Reshaping a nanobody against a DUF968 protein

The nanobody covers a largely helical surface of a DUF968 domain-containing protein from Dyadobacter, where acidic side chains and arginines lie among aromatic ones. Every structure and outcome here comes from computer prediction, with nothing measured in an assay.

Target sequence, possibly a single domain: MPRIKPKRITDAGFLHFLRSLPCLCSGRMGQVTAHHLLDTGLRGMGLKSPDRYAIPLDWKIHDALHRAGDETMFLAGYGITDAMDIADQFYECYLNNDHETPYDYIMRRFL

Starting binder: QVQLQESGGGLVQAGGSLRLSCAASGSIFRIVGMGWYRQAPGKQREFVAISLRAFTDYAGSVKGRFTISRDNAKNTVYLQMNSLEPEDTAVYYCNVMTRPSDYWGQGTQVTVSA

The two are predicted to dock like this:
């Protein structure tokens, strides 16, 4: 039988990488957290979102998101309607040691 | 230096399609990204689409209707705009990234009538 994957997939290196990026919603550098996406559709036996489904948010945006209580609507207000796709593309860049493309992408949203 | 030539704008009925083009010349081997932005009257310029290395993304308001593509042989970026709505009316600008410099096209008017 194939080996059963762990219930939680972690990647601390990716989370550290995300903290080095500008905030996806504000473009601000500094005090950026790796926010695990809440609306991933992952329902199961106590599973949390894998580390790969995280996005860089500064503390002010992160706090505002939690106060809003609706992640999908909050992110849509910043023009982000498919945050999981963005997280997937950031993770792929990270795996290929391409740290520049995620940075460039975020900054270019604010031109 | 990079020179940009934009084309493809115009007037179209709601539900119609247009294809914008932006051809780059000059120091084109330095191009790392190309994208589209738009500005409607009385509003701030907004992001529409980006093609940056292998990364592609769209503003939420156009996702599913607009498609960015590149022809690397011609150093040209396209924006295929389908299912156009009056709210898409704006001047559309091409942007080219060469690090550390950005280059902007002159803009092309897109007008979508009801």
């Amino acid at each position: 039988m194939p080996r059963i994957k762990p219930k939680r997939i972690t990647d601390a290196g990716f989370l550290h990488f995300l903290r080095s990026l500008p905030c996806l919603c504000s473009g601000r550098m500094g005090q950026v957290t790796a926010h695990h996406l809440l609306d991933t559709g992952l329902r199961g036996m106590g599973l949390k979102s894998p580390d790969r489904y995280a996005i860089p948010l500064d503390w002010k945006i992160h706090d505002a998101l939690h106060r809003a209580g609706d992640e999908t609507m909050f992110l849509a207000g910043y023009g982000i309607t498919d945050a999981m796709d963005i997280a997937d593309q950031f993770y792929e860049c990270y795996l290929n040691n391409d740290h520049e493309t995620p940075y460039d992408y975020i900054m270019r949203r604010f031109l | 230096q990079v020179q940009l030539q934009e084309s493809g704008g115009g007037l179209v009925q709601a539900g119609g399609s247009l294809r914008l083009s932006c051809a780059a010349s000059g120091s084109i081997f330095r191009i790392v990204g190309m994208g589209w932005y738009r500005q409607a009257p009385g509003k701030q310029r907004e992001f529409v689409a980006i093609s940056l290395r292998a990364f592609t993304d769209y503003a939420g308001s156009v996702k599913g209707r607009f498609t960015i593509s590149r022809d690397n042989a011609k150093n040209t970026v396209y924006l295929q705009m389908n299912s156009l709505e009056p709210e898409d009316t704006a001047v559309y600008y091409c942007n080219v990234m060469t690090r550390p410099s950005d280059y902007w096209g002159q803009g092309t008017q897109v007008t979508v009538s009801a």

Numbering runs sequentially along each chain, without an antibody scheme. Swaps are always in the binder, and each mutant is made from and compared with the running best, initially the starting design.

What does D57Y/R99N do? It brings a large predicted loss. D57 in CDR2 paired with target R109, and R99 in CDR3 with target E100 and D104. The mutant cannot be placed reliably, perhaps because both charges are gone.

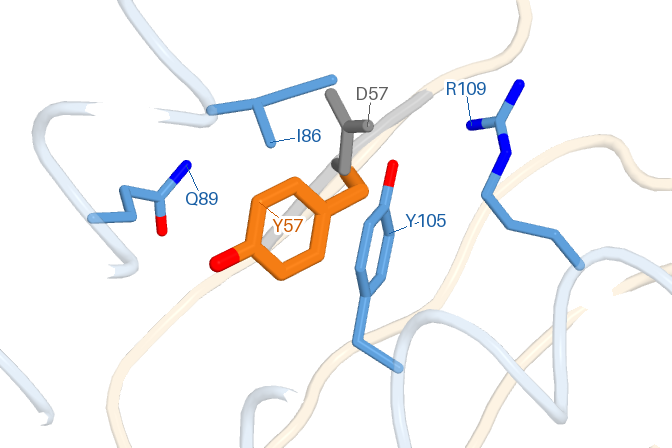
D57Y overlaid on the earlier pose near target I86, Q89, Y105 and R109, with old side chain gray, new orange and target blue. These views use one predicted model apiece and draw its polar contacts as dashes; some don't hold up in repeat predictions, and the text doesn't count them.

How does R53K in CDR2 fare? Predicted binding is about unchanged, and the starting design stays. Arginine formed salt bridges to target E100 and D104 and a hydrogen bond to T101. Lysine pairs with target D98 instead, apparently a fair exchange.

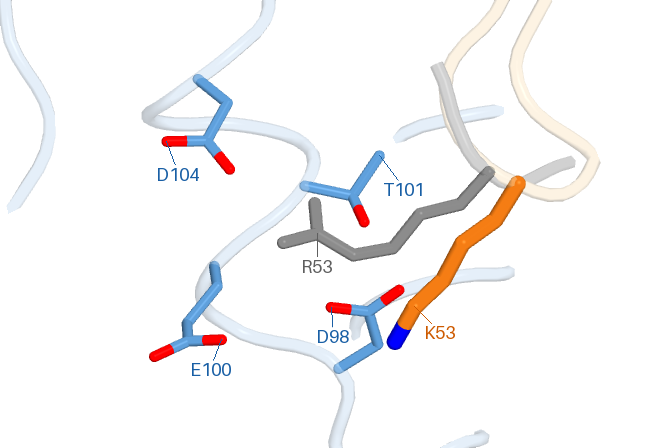
R53K with target D98, E100, T101 and D104.

What about N95T/M97R in CDR3? This is a far poorer predicted binder, with no dependable pose. N95 hydrogen-bonded to target R108, while M97 lay against D104 and R108. A new positive charge beside R108 may be unwelcome, though either swap could be responsible.

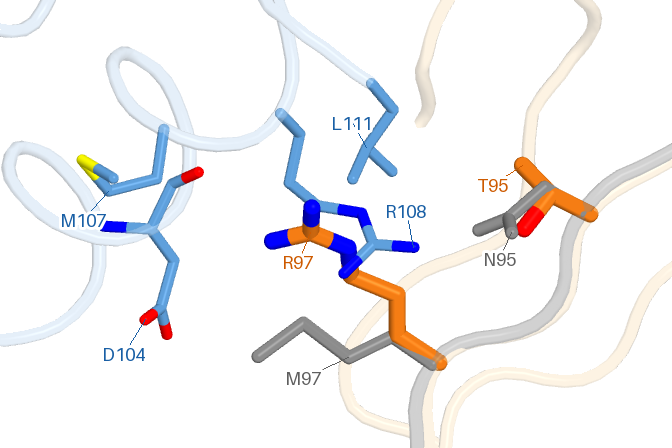
N95T/M97R overlaid on the earlier pose, with target D104, M107, R108 and L111.

What follows from A59Y in CDR2? A large predicted gain makes it the running best. Alanine only grazed target G79, whereas tyrosine rests against it. Glycine leaves its backbone exposed, which plausibly suits a flat ring. Framework R45 also gains a hydrogen bond to the backbone of target L111.

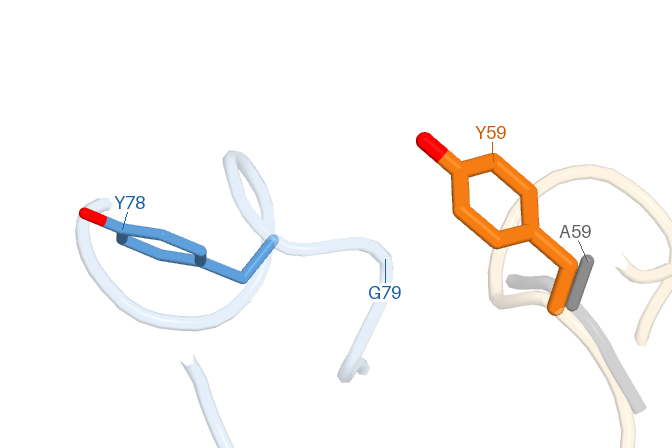
A59Y with target Y78 and G79.

How does L52I/R53K in CDR2 compare? It is a better predicted binder, and both swaps carry forward. Isoleucine keeps leucine's contacts with target T101, D104 and Y105, while lysine again trades arginine's partners for D98. The earlier neutral result for R53K hints that isoleucine helps, but L52I is never tested alone.

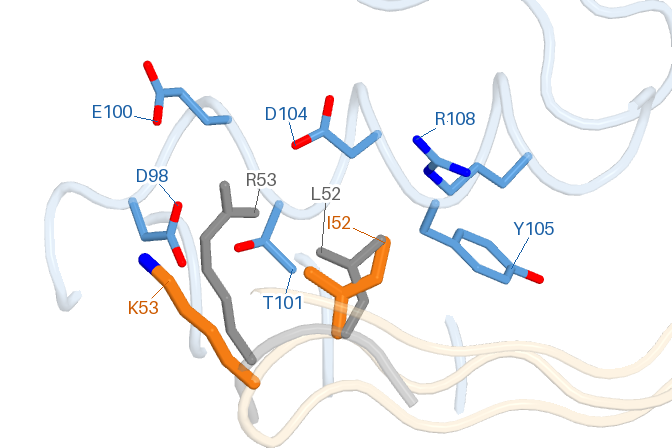
L52I/R53K with target D98, E100, T101, D104, Y105 and R108.

Where does Y59S/R99D lead? The result is a predicted loss. Serine scarcely reaches target G79, where the ring lay. Aspartate gives up the salt bridges to target E100 and D104, whose charge it now shares. Either change could contribute.

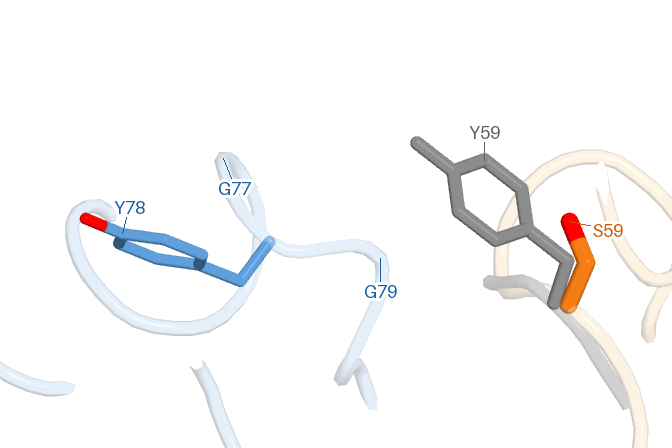
Y59S with target G77, Y78 and G79.

What happens with I52V/R99G? The predicted loss is large. The shorter valine keeps target T101 but loses D104 and Y105, and glycine has nothing to replace arginine's salt bridges. Binder D57 also parts from target R109.

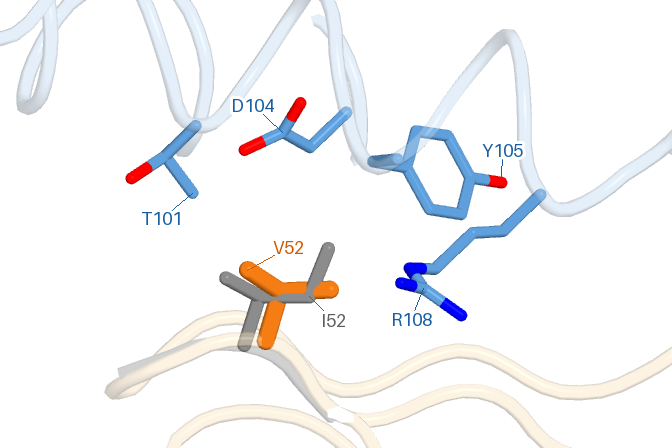
I52V with target T101, D104, Y105 and R108.

And D102W in CDR3? This single swap gives a much poorer predicted binder. Tryptophan leans on target L111 in place of the salt bridge to R108, and binder D57 loses target I86 and R109. Added bulk seems a poor substitute for the charge pair.

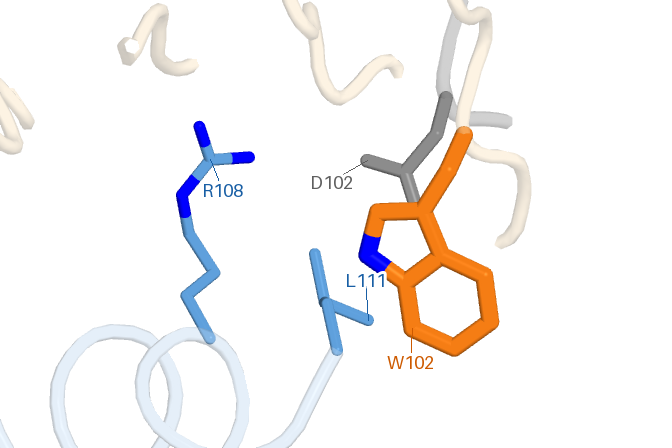
D102W with target R108 and L111.

What comes of F55I/D102F? A large predicted loss follows, and the pose becomes uncertain. F55 in CDR2 sat among target Q89, F90, T101 and Y105, which isoleucine may fill less well. The mutant also lacks the acid that paired with target R108, so the effects cannot be separated.

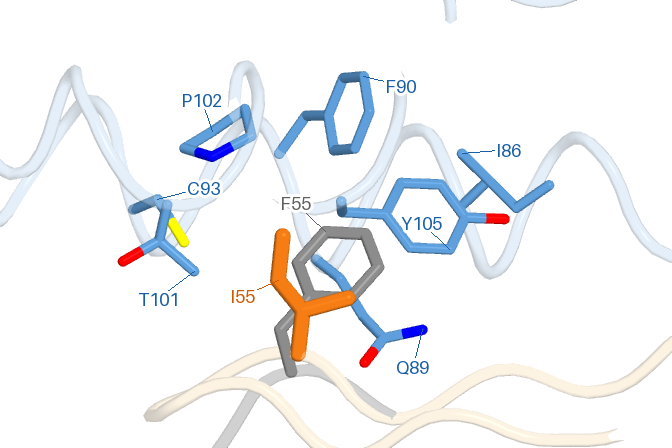
F55I with target I86, Q89, F90, C93, T101, P102 and Y105.

How does F55S/M97F perform? It is a poorer predicted binder. Serine makes no lasting contact where F55 nestled, and binder I50 slips from target Y105 and R109. F97 keeps methionine's contacts with target D104 and R108, so the missing ring at 55 is the likelier cause.

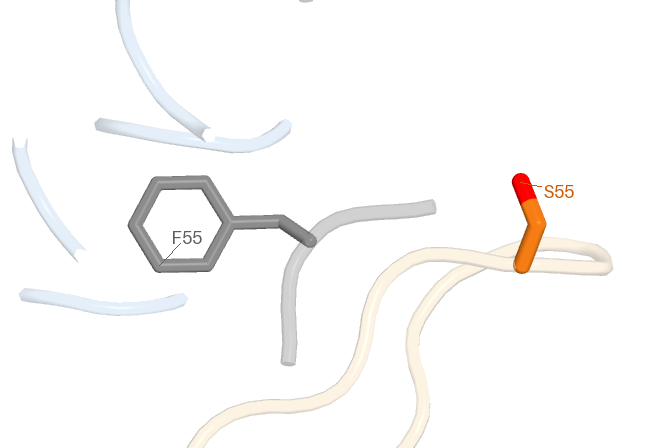
F55S, with the old binder overlaid on the new pose and no target residue near enough to draw.

What is the effect of F55G/D57F? The mutant shows a large predicted loss and no trustworthy placement. Glycine removes the ring beside target F90. Phenylalanine can supply neither D57's hydrogen bond to target Y105 nor its salt bridge to R109, and both swaps may matter.

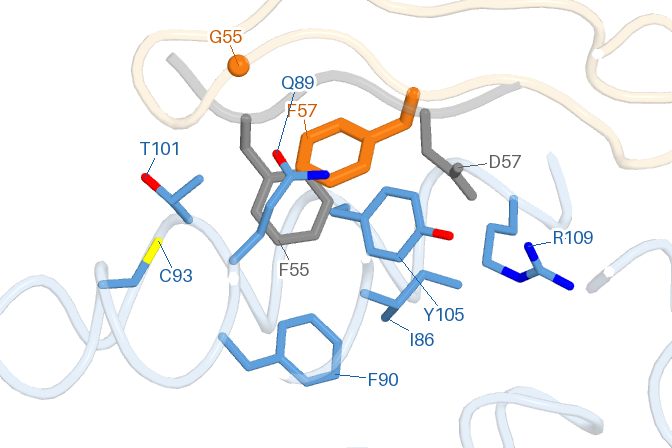
F55G/D57F overlaid on the earlier pose, with target I86, Q89, F90, C93, T101, Y105 and R109.

What does Y59P/R99Y change? Predicted binding falls sharply. Proline only brushes target G79, and Y99 offers a hydrogen bond to target D104 where arginine paired with both E100 and D104. Framework K63 also loses its salt bridge to target D85.

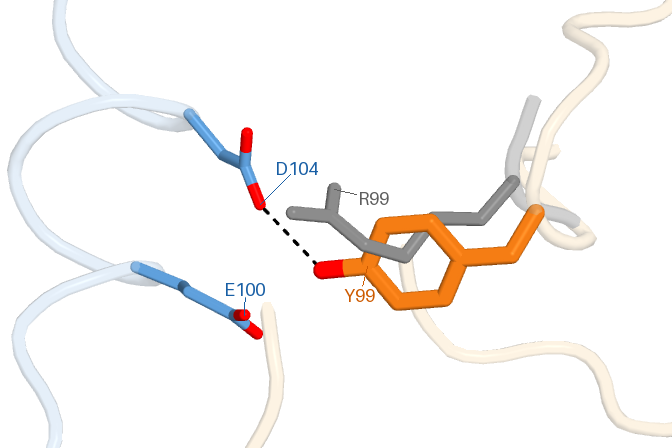
R99Y with target E100 and D104.

How about F55Y/Y59H? This is another large predicted loss, with an unresolved pose. Tyrosine adds a hydroxyl to the ring near target F90, and histidine is smaller than the tyrosine that covered target G79. Both remain aromatic, and the contacts do not explain so steep a drop.

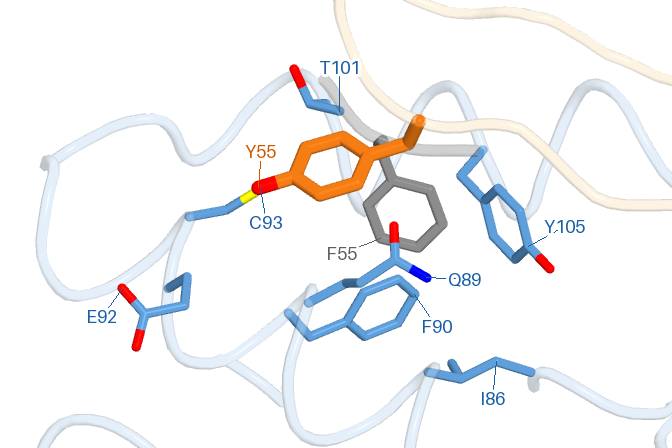
F55Y with target I86, Q89, F90, E92, C93, T101 and Y105.

What results from I52V/M97V? It makes a far poorer predicted binder. V52 again holds only target T101, while V97 keeps R108 but loses D104. Together the shorter side chains probably leave this helix too loosely covered.

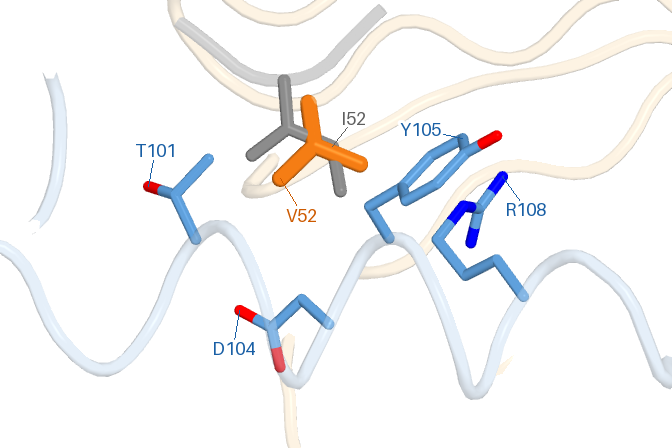
I52V with target T101, D104, Y105 and R108.

How does Y58N in CDR2 turn out? It gives a predicted loss. Tyrosine had only a glancing contact with target G79, and asparagine has no steady partner. Binder K63 loses its salt bridges to target D82 and D85, and I50 leaves target R109, suggesting that Y58 supports the interface indirectly.

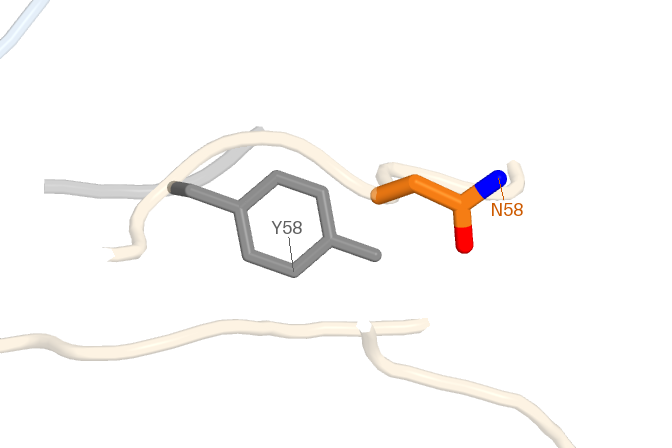
Y58N, with the old binder overlaid on the new pose and no target residue near enough to draw.

What does the reversal Y59A do? The outcome is a large predicted loss. Alanine leaves target G79 uncovered, binder I52 loses target Y105, and the backbone of T56 no longer bonds to target Q89. This swap isolates the tyrosine, which may steady CDR2 as a whole.

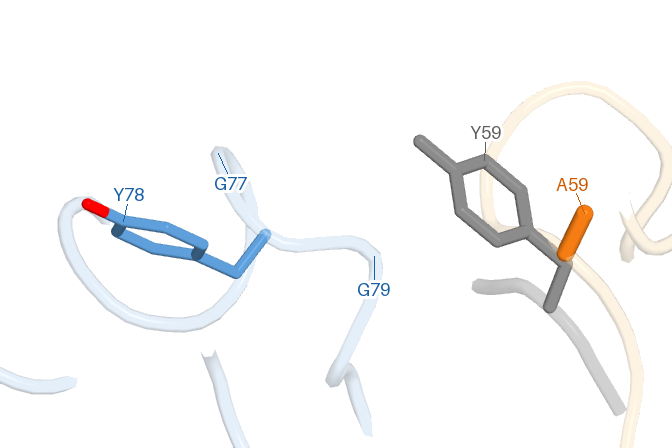
Y59A with target G77, Y78 and G79.

And what of I52P? It produces a large predicted loss, with no convincing pose. Isoleucine spanned target T101, D104 and Y105. Proline has less reach and constrains the backbone, so it may distort CDR2.

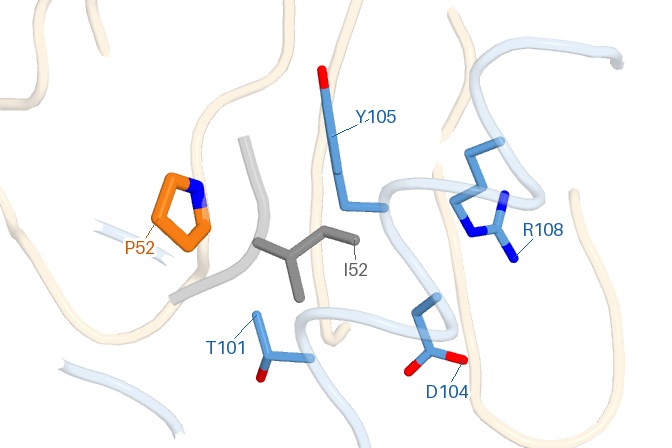
I52P overlaid on the earlier pose, with target T101, D104, Y105 and R108.

How does K53R/D102I fare? It is a much poorer predicted binder. Arginine leaves target D98 for T101 and D104, while isoleucine trades the R108 salt bridge for contact with target L111. Framework Y37 and R45 lose their hold on the target's tail. Since arginine and lysine were interchangeable earlier, D102I is the stronger suspect.

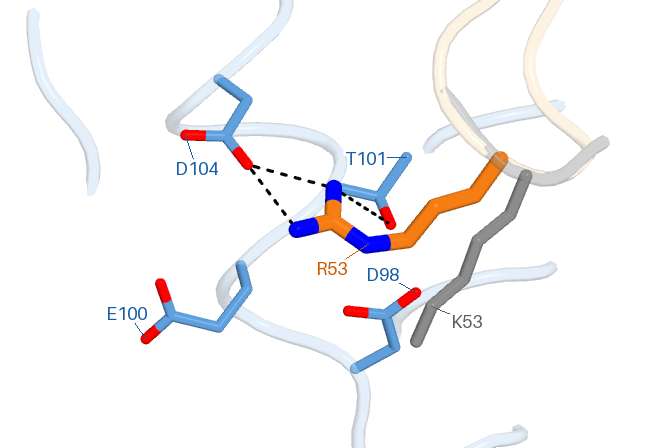
K53R with target D98, E100, T101 and D104.

The best design overall carries L52I/R53K/A59Y. It is a far better predicted binder than the start, with a confidently modelled interface.

Final binder: QVQLQESGGGLVQAGGSLRLSCAASGSIFRIVGMGWYRQAPGKQREFVAISIKAFTDYYGSVKGRFTISRDNAKNTVYLQMNSLEPEDTAVYYCNVMTRPSDYWGQGTQVTVSA

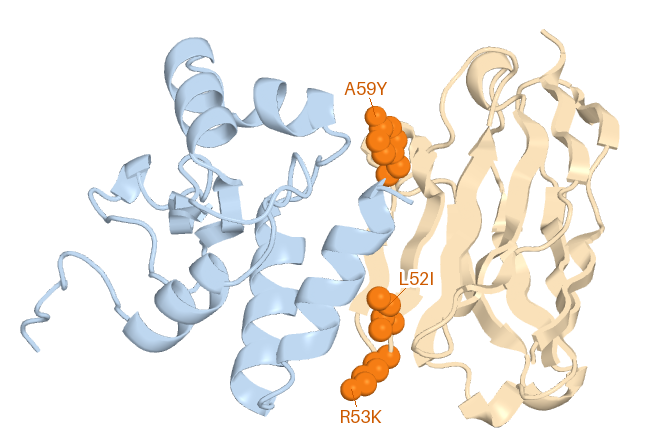
The final complex, with the target pale blue, the binder pale orange and the changed side chains as orange spheres.

For this target, the predictions most clearly favor tyrosine at binder position 59, lying over target G79, with Y58 kept beside it. Against the target's helices they favor isoleucine or leucine at 52, phenylalanine at 55 and a side chain with methionine's reach at 97. Framework Y37, F47 and W104 cover the target's tail, and N95 hydrogen-bonds to target R108.

The predictions also favor matched charges: lysine or arginine at 53 and arginine at 99 for the target's D98, E100 and D104 patch, K63 for its D82 and D85, and aspartates at 57 and 102 for its R109 and R108. They argue against shrinking 52, 55 or 59, putting proline at 52, or trading those aspartates for hydrophobic bulk. The evidence at 55, 57, 95, 97 and 99 comes only from paired swaps, so those preferences are less certain.